The surface that the binder covered on the energy transducer TonB from Kaistella comprised a helix, a neighbouring strand and the loops that followed each, with aromatic and aliphatic side chains interspersed among polar and charged ones. The binder was a helical miniprotein of 87 residues.

The target sequence was: MFAQVNDNGDQLNEVVETADKIPEFPGGIYEYQNQFVKAFRYEKFEGKGKLRTTVIFILEKDGSITDVKALGGSQLLNDESIRAVKKIKTKWIPAEINGEKVRFRLRFPFSTEIDQPIHIPLTL

The starting binder sequence was: MSEEERRRRERIRRKYLGRVHPFRSFLEDYSKNMSEEEKRKYWREFERRERRVKERIAEGASEEEAERLMEEFVKLMAPASKFYVPQ

This is the structural model for those sequences.
């Protein structure tokens, strides 16, 4: 899907989900994912189970991230995933349509297994 | 084993399992565009490295050793990620 042009000439503010050149993270997608999991505070989650969410954000024309959301997980998981994405300061290489940088919406499913003891206070 | 040592091992476990476990779902995404032979190769290596990290942590690995094991784990992901197709 291509960005739509409006009559006032401010057409490049559209947010797209397809492009001629897709966004790239310096070092590849695994480097983005590695930075994300390093920022993710796994220790905040107790018990056993599998957690799942989808992180969604807008990649701006300058490679910065805005409008970070997480959907489908618990509030704790969504909030922590949003925080972790916001900790990543490396700029992306932006998407392009016809040689022009565009704002692009990215979606990243995220799942993790949790296998941690439940904290029990040692004193009253 | 002392209670202090048990707490140290658990702290390291929490830190590094949080970095290892998500890579399973990432490898699932990468593998969507792999041949069956490539899938078997990468999943075999993933499971071997995941098991080694868990075993060494349970045996009392230092944070420095755990970080080295994690770096080896990530080295598998770089070539695997070349099969990834973004949304």
């Amino acid at each position: 899907m291509f960005a739509q042009v409006n009559d006032n000439g401010d057409q490049l503010n559209e947010v797209v989900e397809t492009a001629d050149k897709i966004p790239e993270f310096p070092g590849g997608i695994y480097e983005y994912q590695n930075q994300f999991v390093k920022a993710f505070r796994y220790e905040k989650f107790e018990g056993k189970g599998k957690l799942r969410t989808t992180v969604i954000f807008i990649l701006e024309k300058d490679g910065s991230i805005t409008d970070v959301k997480a959907l489908g997980g618990s509030q704790l998981l969504n909030d922590e995933s949003i925080r972790a994405v916001k900790k990543i300061k490396t700029k992306w290489i932006p998407a392009e349509i016809n040689g022009e940088k565009v704002r692009f919406r990215l979606r990243f499913p995220f799942s993790t297994e949790i296998d941690q003891p439940i904290h029990i206070p040692l004193t009253l | 084993m002392s209670e202090e040592e048990r707490r140290r091992r658990e702290r390291i476990r929490r830190k590094y399992l949080g970095r290892v476990h998500p890579f399973r779902s990432f490898l699932e995404d990468y593998s969507k565009n792999m041949s069956e032979e490539e899938k078997r190769k990468y999943w075999r290596e993933f499971e071997r490295r995941e098991r080694r990290v868990k075993e060494r942590i349970a045996e009392g690995a230092s944070e420095e050793e755990a970080e080295r094991l994690m770096e080896e784990f990530v080295k598998l992901m770089a070539p695997a990620s070349k099969f990834y197709v973004p949304q």

Each candidate carried one replacement and was compared with the current lead, the best design up to that point. All structures and outcomes reflected computed predictions of the interface, not laboratory measurements.

The first candidate changed H to K at position 21, in the binder's first helix. The histidine had hydrogen-bonded to target Y42 and to the backbone of target E113, against which it also rested. The replacement was expected to make little difference and was not kept. Lysine only grazed target Y42, T112 and E113, which suggested that the histidine's hydrogen bonds were dispensable.

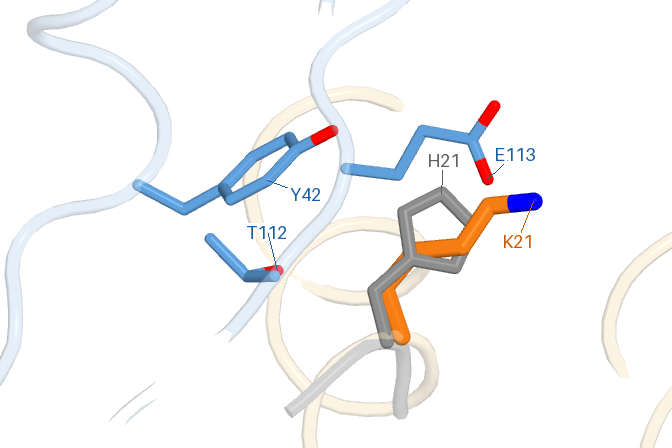
H to K at binder position 21, with the old side chain in gray, the new one in orange and target Y42, T112 and E113 in blue. Each close-up shows one of several predicted models, with close polar atoms joined by dashes; a bond that most other predictions lack is treated as absent in the text.

In the binder's C-terminal loop, Y to F at position 84 removed the hydroxyl from a ring that lay against target I29. This was expected to hurt. Phenylalanine still met I29, but binder F23 lost contact with target N34, and binder F26 with target F110. The cost may have come from this loosening elsewhere in the starting design.

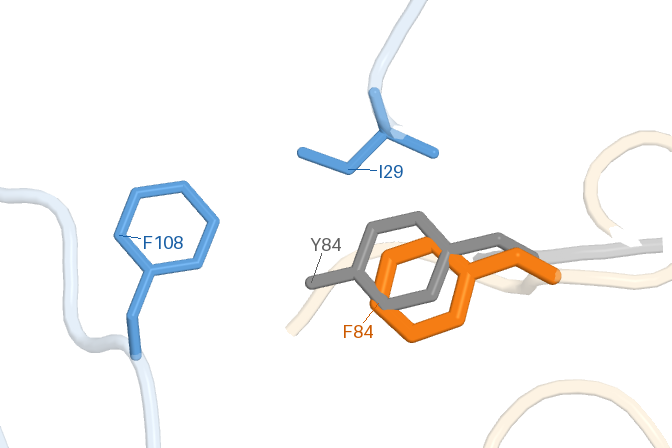
Y to F at binder position 84, beside target I29 and F108.

The next candidate introduced L to F at position 17, where the first helix had only brushed target Y42. It was expected to hurt severely. No reliable placement of the binder emerged, so contacts could not explain the result, although a rigid ring may have been harder to accommodate than leucine.

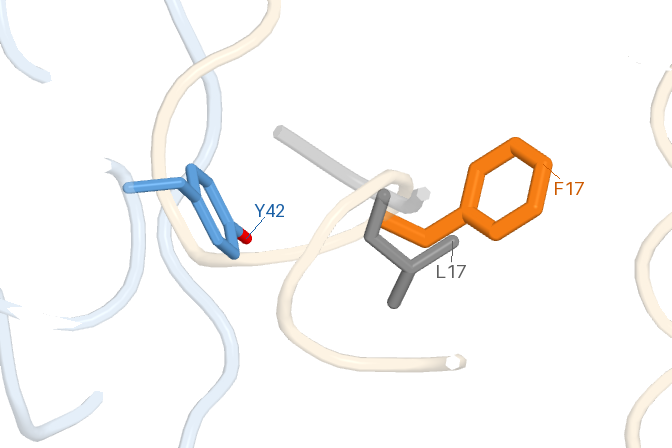
L to F at binder position 17, overlaid on the earlier design's pose near target Y42.

Binder F26, also in the first helix, rested against Q33 and V37 of the target helix and F110 of the target strand. Changing F to H at position 26 was expected to hurt greatly. Of these partners histidine retained only Q33, and its smaller, more polar ring probably made a poor cover for the hydrophobic V37 and F110.

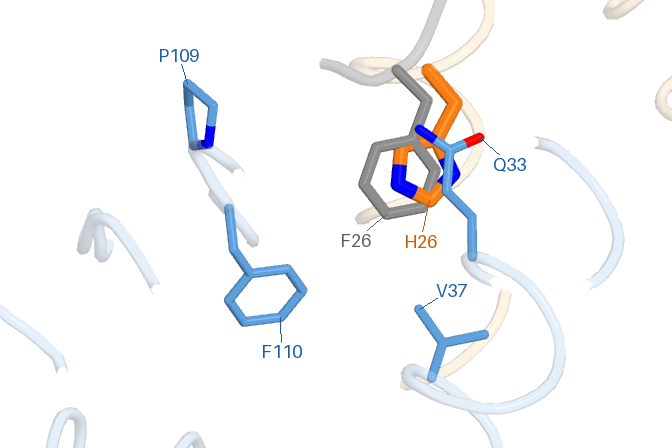
F to H at binder position 26, with target Q33, V37, P109 and F110.

F to N at position 26 put a short amide in place of the same ring spanning helix and strand. A large loss in binding was predicted. Asparagine hydrogen-bonded to target Q33 but gave up V37 and F110, and the binder shifted. Neither that bond nor new salt bridges elsewhere appeared to compensate for the lost nonpolar packing.

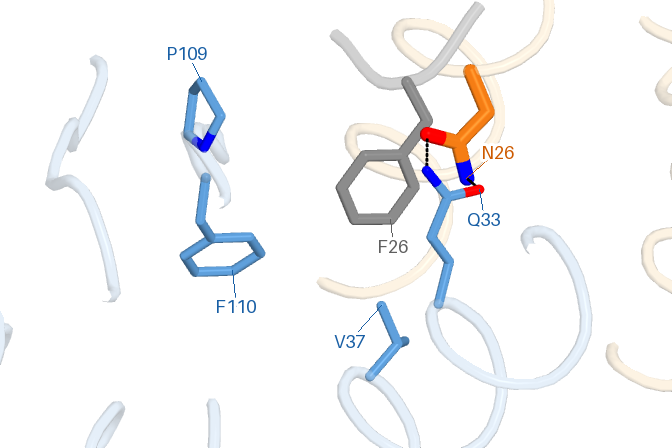
F to N at binder position 26, facing target Q33, V37, P109 and F110.

With F to L at position 26, the side chain facing target Q33, V37 and F110 stayed hydrophobic but became smaller. This too was expected to hurt considerably. Leucine kept only Q33, the binder again moved, and binder R13 lost its salt bridge to target D115. In the starting design, reach seemed to matter here as well as hydrophobicity.

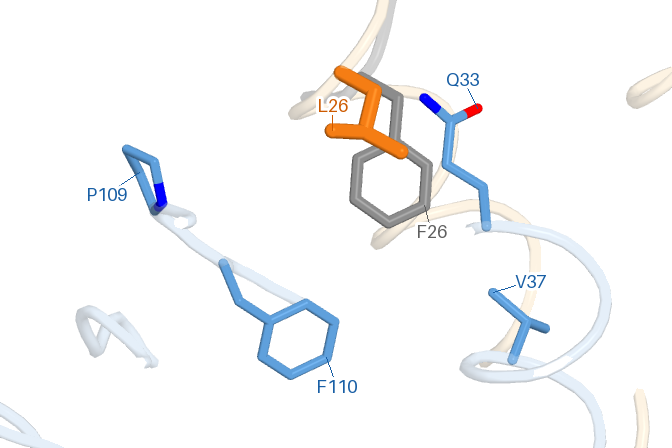
F to L at binder position 26, near target Q33, V37, P109 and F110.

F to Y at position 26 preserved the ring that met those target residues and added a hydroxyl. The prediction was that it would hurt badly, and the binder could not be positioned with confidence. There were thus no dependable contacts to interpret, though a polar tip may have been unwelcome against a largely nonpolar patch.

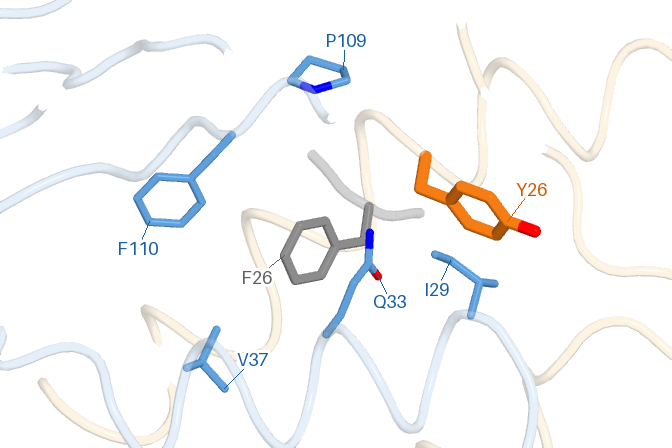
F to Y at binder position 26, among target I29, Q33, V37, P109 and F110.

H to A at position 21 cut the side chain that had bonded to target Y42 and E113 back to a methyl group. It was expected neither to help nor to hurt, and the starting design remained the current lead. Alanine made only glancing contact with target T112 and E113. Together with the lysine result, this implied that the histidine contributed little net stability, perhaps because water could satisfy the same partners.

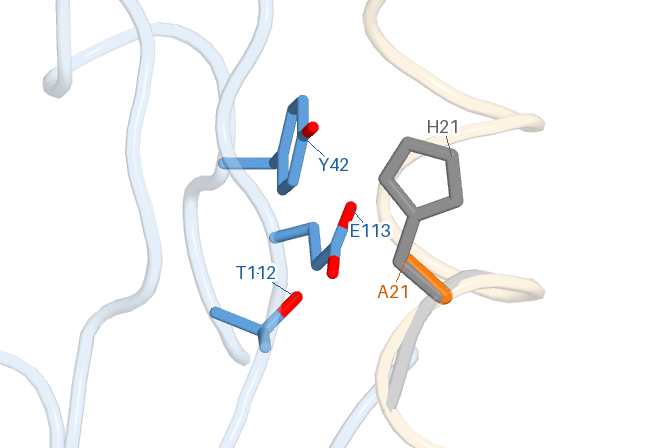
H to A at binder position 21, alongside target Y42, T112 and E113.

The adjacent binder residue, a proline within the first helix, touched target V37, F110 and T112. P to L at position 22 was expected to help, and this candidate became the current lead. Leucine kept those partners and added target F36, F40 and Y42, while binder H21 lost its hydrogen bonds. The longer side chain probably filled the aromatic pocket between the target's helix and strand more completely, and removing proline may also have steadied the binder helix.

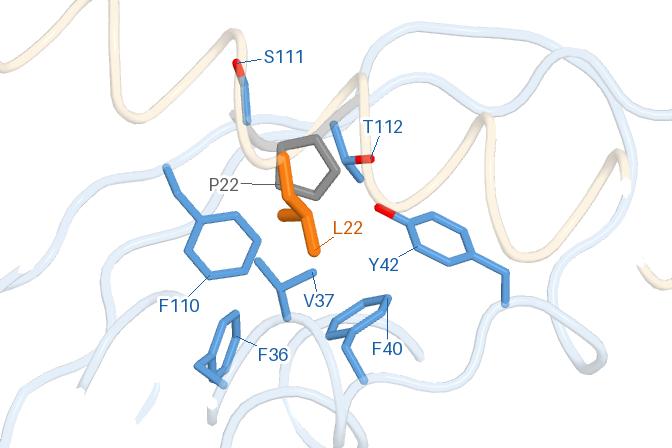
P to L at binder position 22, with target F36, V37, F40, Y42, F110 and T112.

Y to F at position 84 was then made in the lead carrying L22, where the tyrosine contacted target I29 and F108. This time no appreciable change was expected. Phenylalanine held on to I29 alone, while binder S25 gained a hydrogen bond to target T112. The better-filled pocket may have made the interface less sensitive to a small disturbance in the loop.

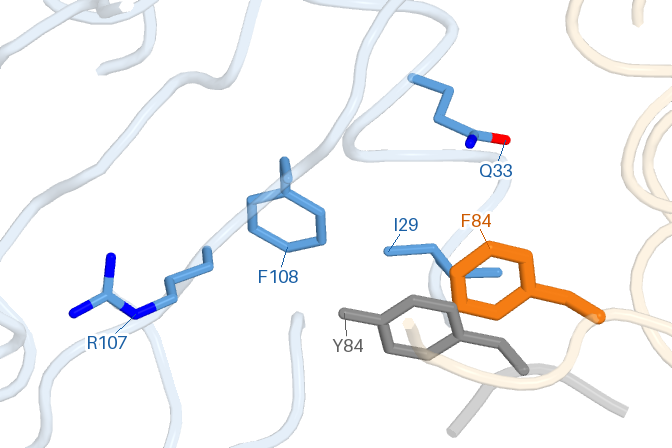
Y to F at binder position 84, near target I29, Q33, R107 and F108.

F to L at position 26 was also repeated in the current lead, in which the ring lay against target Q33 and V37. Predicted binding stayed about level, and the lead kept its phenylalanine. As before, leucine reached only Q33. A plausible reason for the contrast with the earlier large loss was that binder L22 now secured the patch around target V37 and F110, leaving less to depend on position 26.

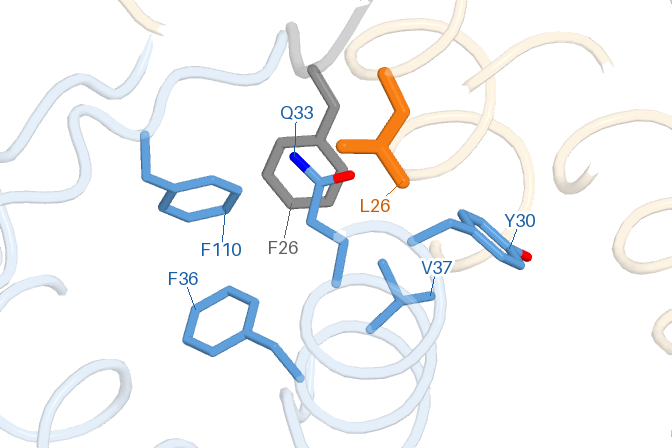
F to L at binder position 26, with target Y30, Q33, F36, V37 and F110.

Near the binder's C terminus, P to W at position 86 replaced a loop residue that leaned on target I22. The replacement was expected to be neutral and was not adopted. Tryptophan exchanged I22 for target I29, W92, L106 and F108. This wider footprint brought no evident benefit, possibly because it was offset by the loss of proline's rigidity.

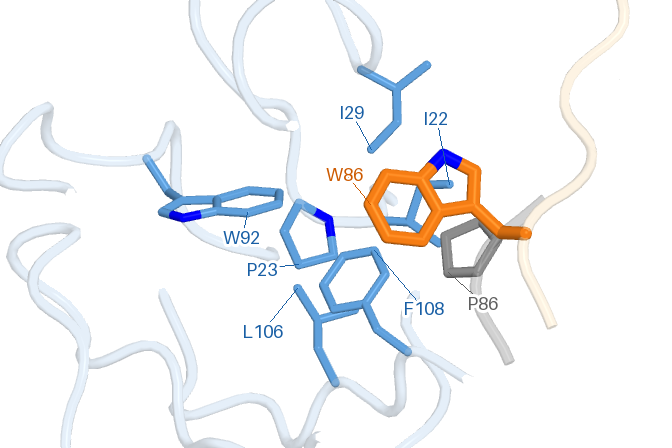
P to W at binder position 86, among target I22, I29, W92, L106 and F108.

In the first helix of the current lead, R13 donated a hydrogen bond to the backbone of target D115. R to M at position 13 was expected to leave binding much as it was, and arginine stayed. Methionine lost the bond and only skimmed target I118, suggesting that this polar contact carried little weight.

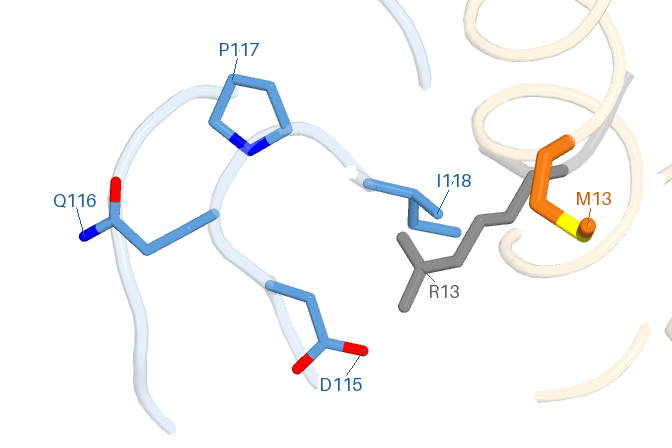
R to M at binder position 13, beside target D115, Q116, P117 and I118.

Q to D at position 87 altered the binder's terminal residue, which sat against target P109. It was expected to hurt. The shorter aspartate scarcely reached P109, and contacts from binder V74 to target Y30 and from binder P86 to target I22 disappeared. Reduced reach and an added charge near nonpolar surface may both have contributed.

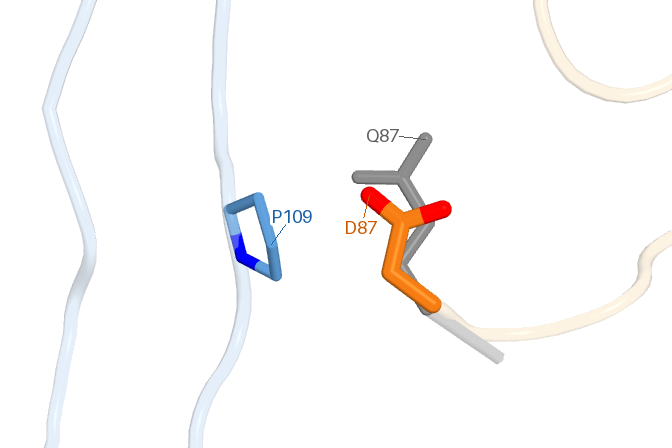
Q to D at binder position 87 near target P109, with the old binder overlaid on the new pose.

Q to F at position 87 exchanged the same neighbour of target P109 for an aromatic residue. This was likewise expected to hurt. The ring settled against target L106 and F108 instead of P109, and binder P86 moved from target I22 to I29. Both replacements at the terminus had weakened the P109 contact, so glutamine may have suited the local geometry better.

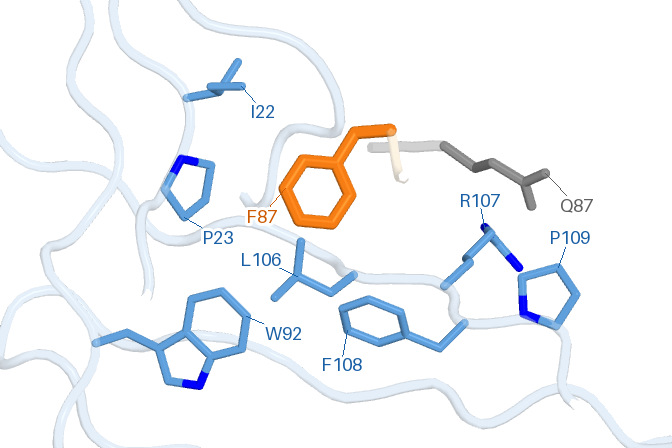
Q to F at binder position 87, with target I22, L106, F108 and P109.

Back in the first helix, E to I at position 28 replaced a glutamate in marginal contact with target K50. The replacement was expected to hurt. Isoleucine found no lasting partner on the target. It may have removed a weak attraction to the lysine while exposing a hydrophobic group to solvent, but the contacts offered little evidence.

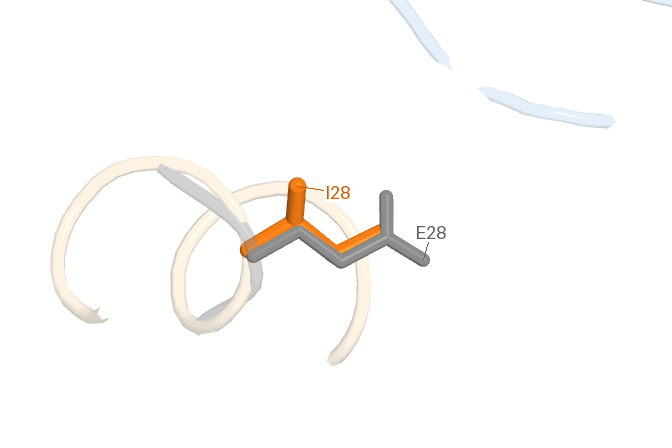
E to I at binder position 28, with the old binder superimposed on the new pose.

D to N at position 29 removed the charge from the next residue along the helix, which had no consistent contact with the target. It was expected to help, and the candidate became the current lead. Asparagine did not engage the target either, although binder H21 gained a hydrogen bond to target D115 and binder Q87 came against target R107. The effect was presumably indirect, through charge balance or the seating of the helix, and the contacts did not settle its cause.

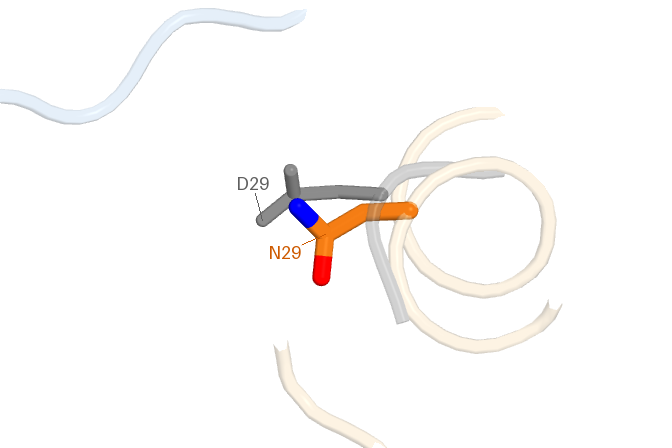
D to N at binder position 29, with no target residue near enough to be shown.

The best design overall combined P to L at position 22 with D to N at position 29. It was predicted to bind far better than the starting design, and its interface was modelled with confidence.

Its sequence was: MSEEERRRRERIRRKYLGRVHLFRSFLENYSKNMSEEEKRKYWREFERRERRVKERIAEGASEEEAERLMEEFVKLMAPASKFYVPQ

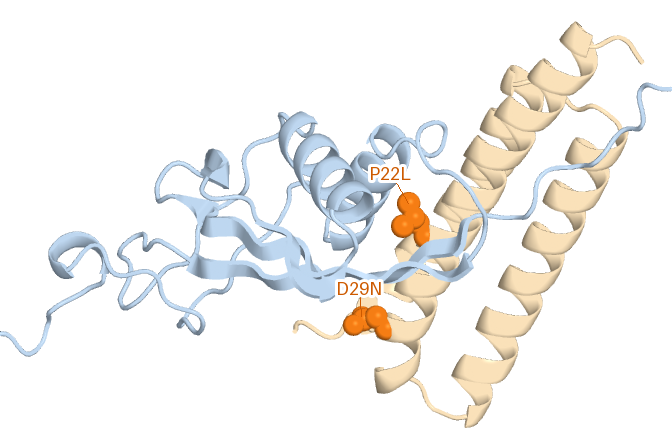
The whole final complex, with the target in pale blue, the binder in pale orange and the side chains that differ from the start as orange spheres.

Taken together, the predictions favored a binder helix that laid hydrophobic side chains between the target's helix and strand. Binder position 22 was best served by leucine, which in the final complex reached target V37, F40, Y42, F110 and T112. Phenylalanine was the safest choice at position 26, against target Q33 and V37. Leucine was tolerated there only once L22 was present, and histidine, asparagine and tyrosine, tried only alongside P22, were strongly disfavored. Around this core, binder S25 bonded to the backbone of target S111, binder Y30 bonded to target Q33, and binder A78 and S81 covered target Y30, although none of these positions was varied.

At the binder's margins, the predictions favored tyrosine at position 84 against target I29, with phenylalanine acceptable alongside L22, as well as glutamine at 87 against target P109 and asparagine over aspartate at 29. They argued against phenylalanine at 17, isoleucine at 28, and aspartate or phenylalanine at 87. Positions 13, 21 and 86 tolerated the replacements tried, so filling the central hydrophobic pocket appeared to matter more than preserving peripheral hydrogen bonds or adding aromatic bulk to the tail.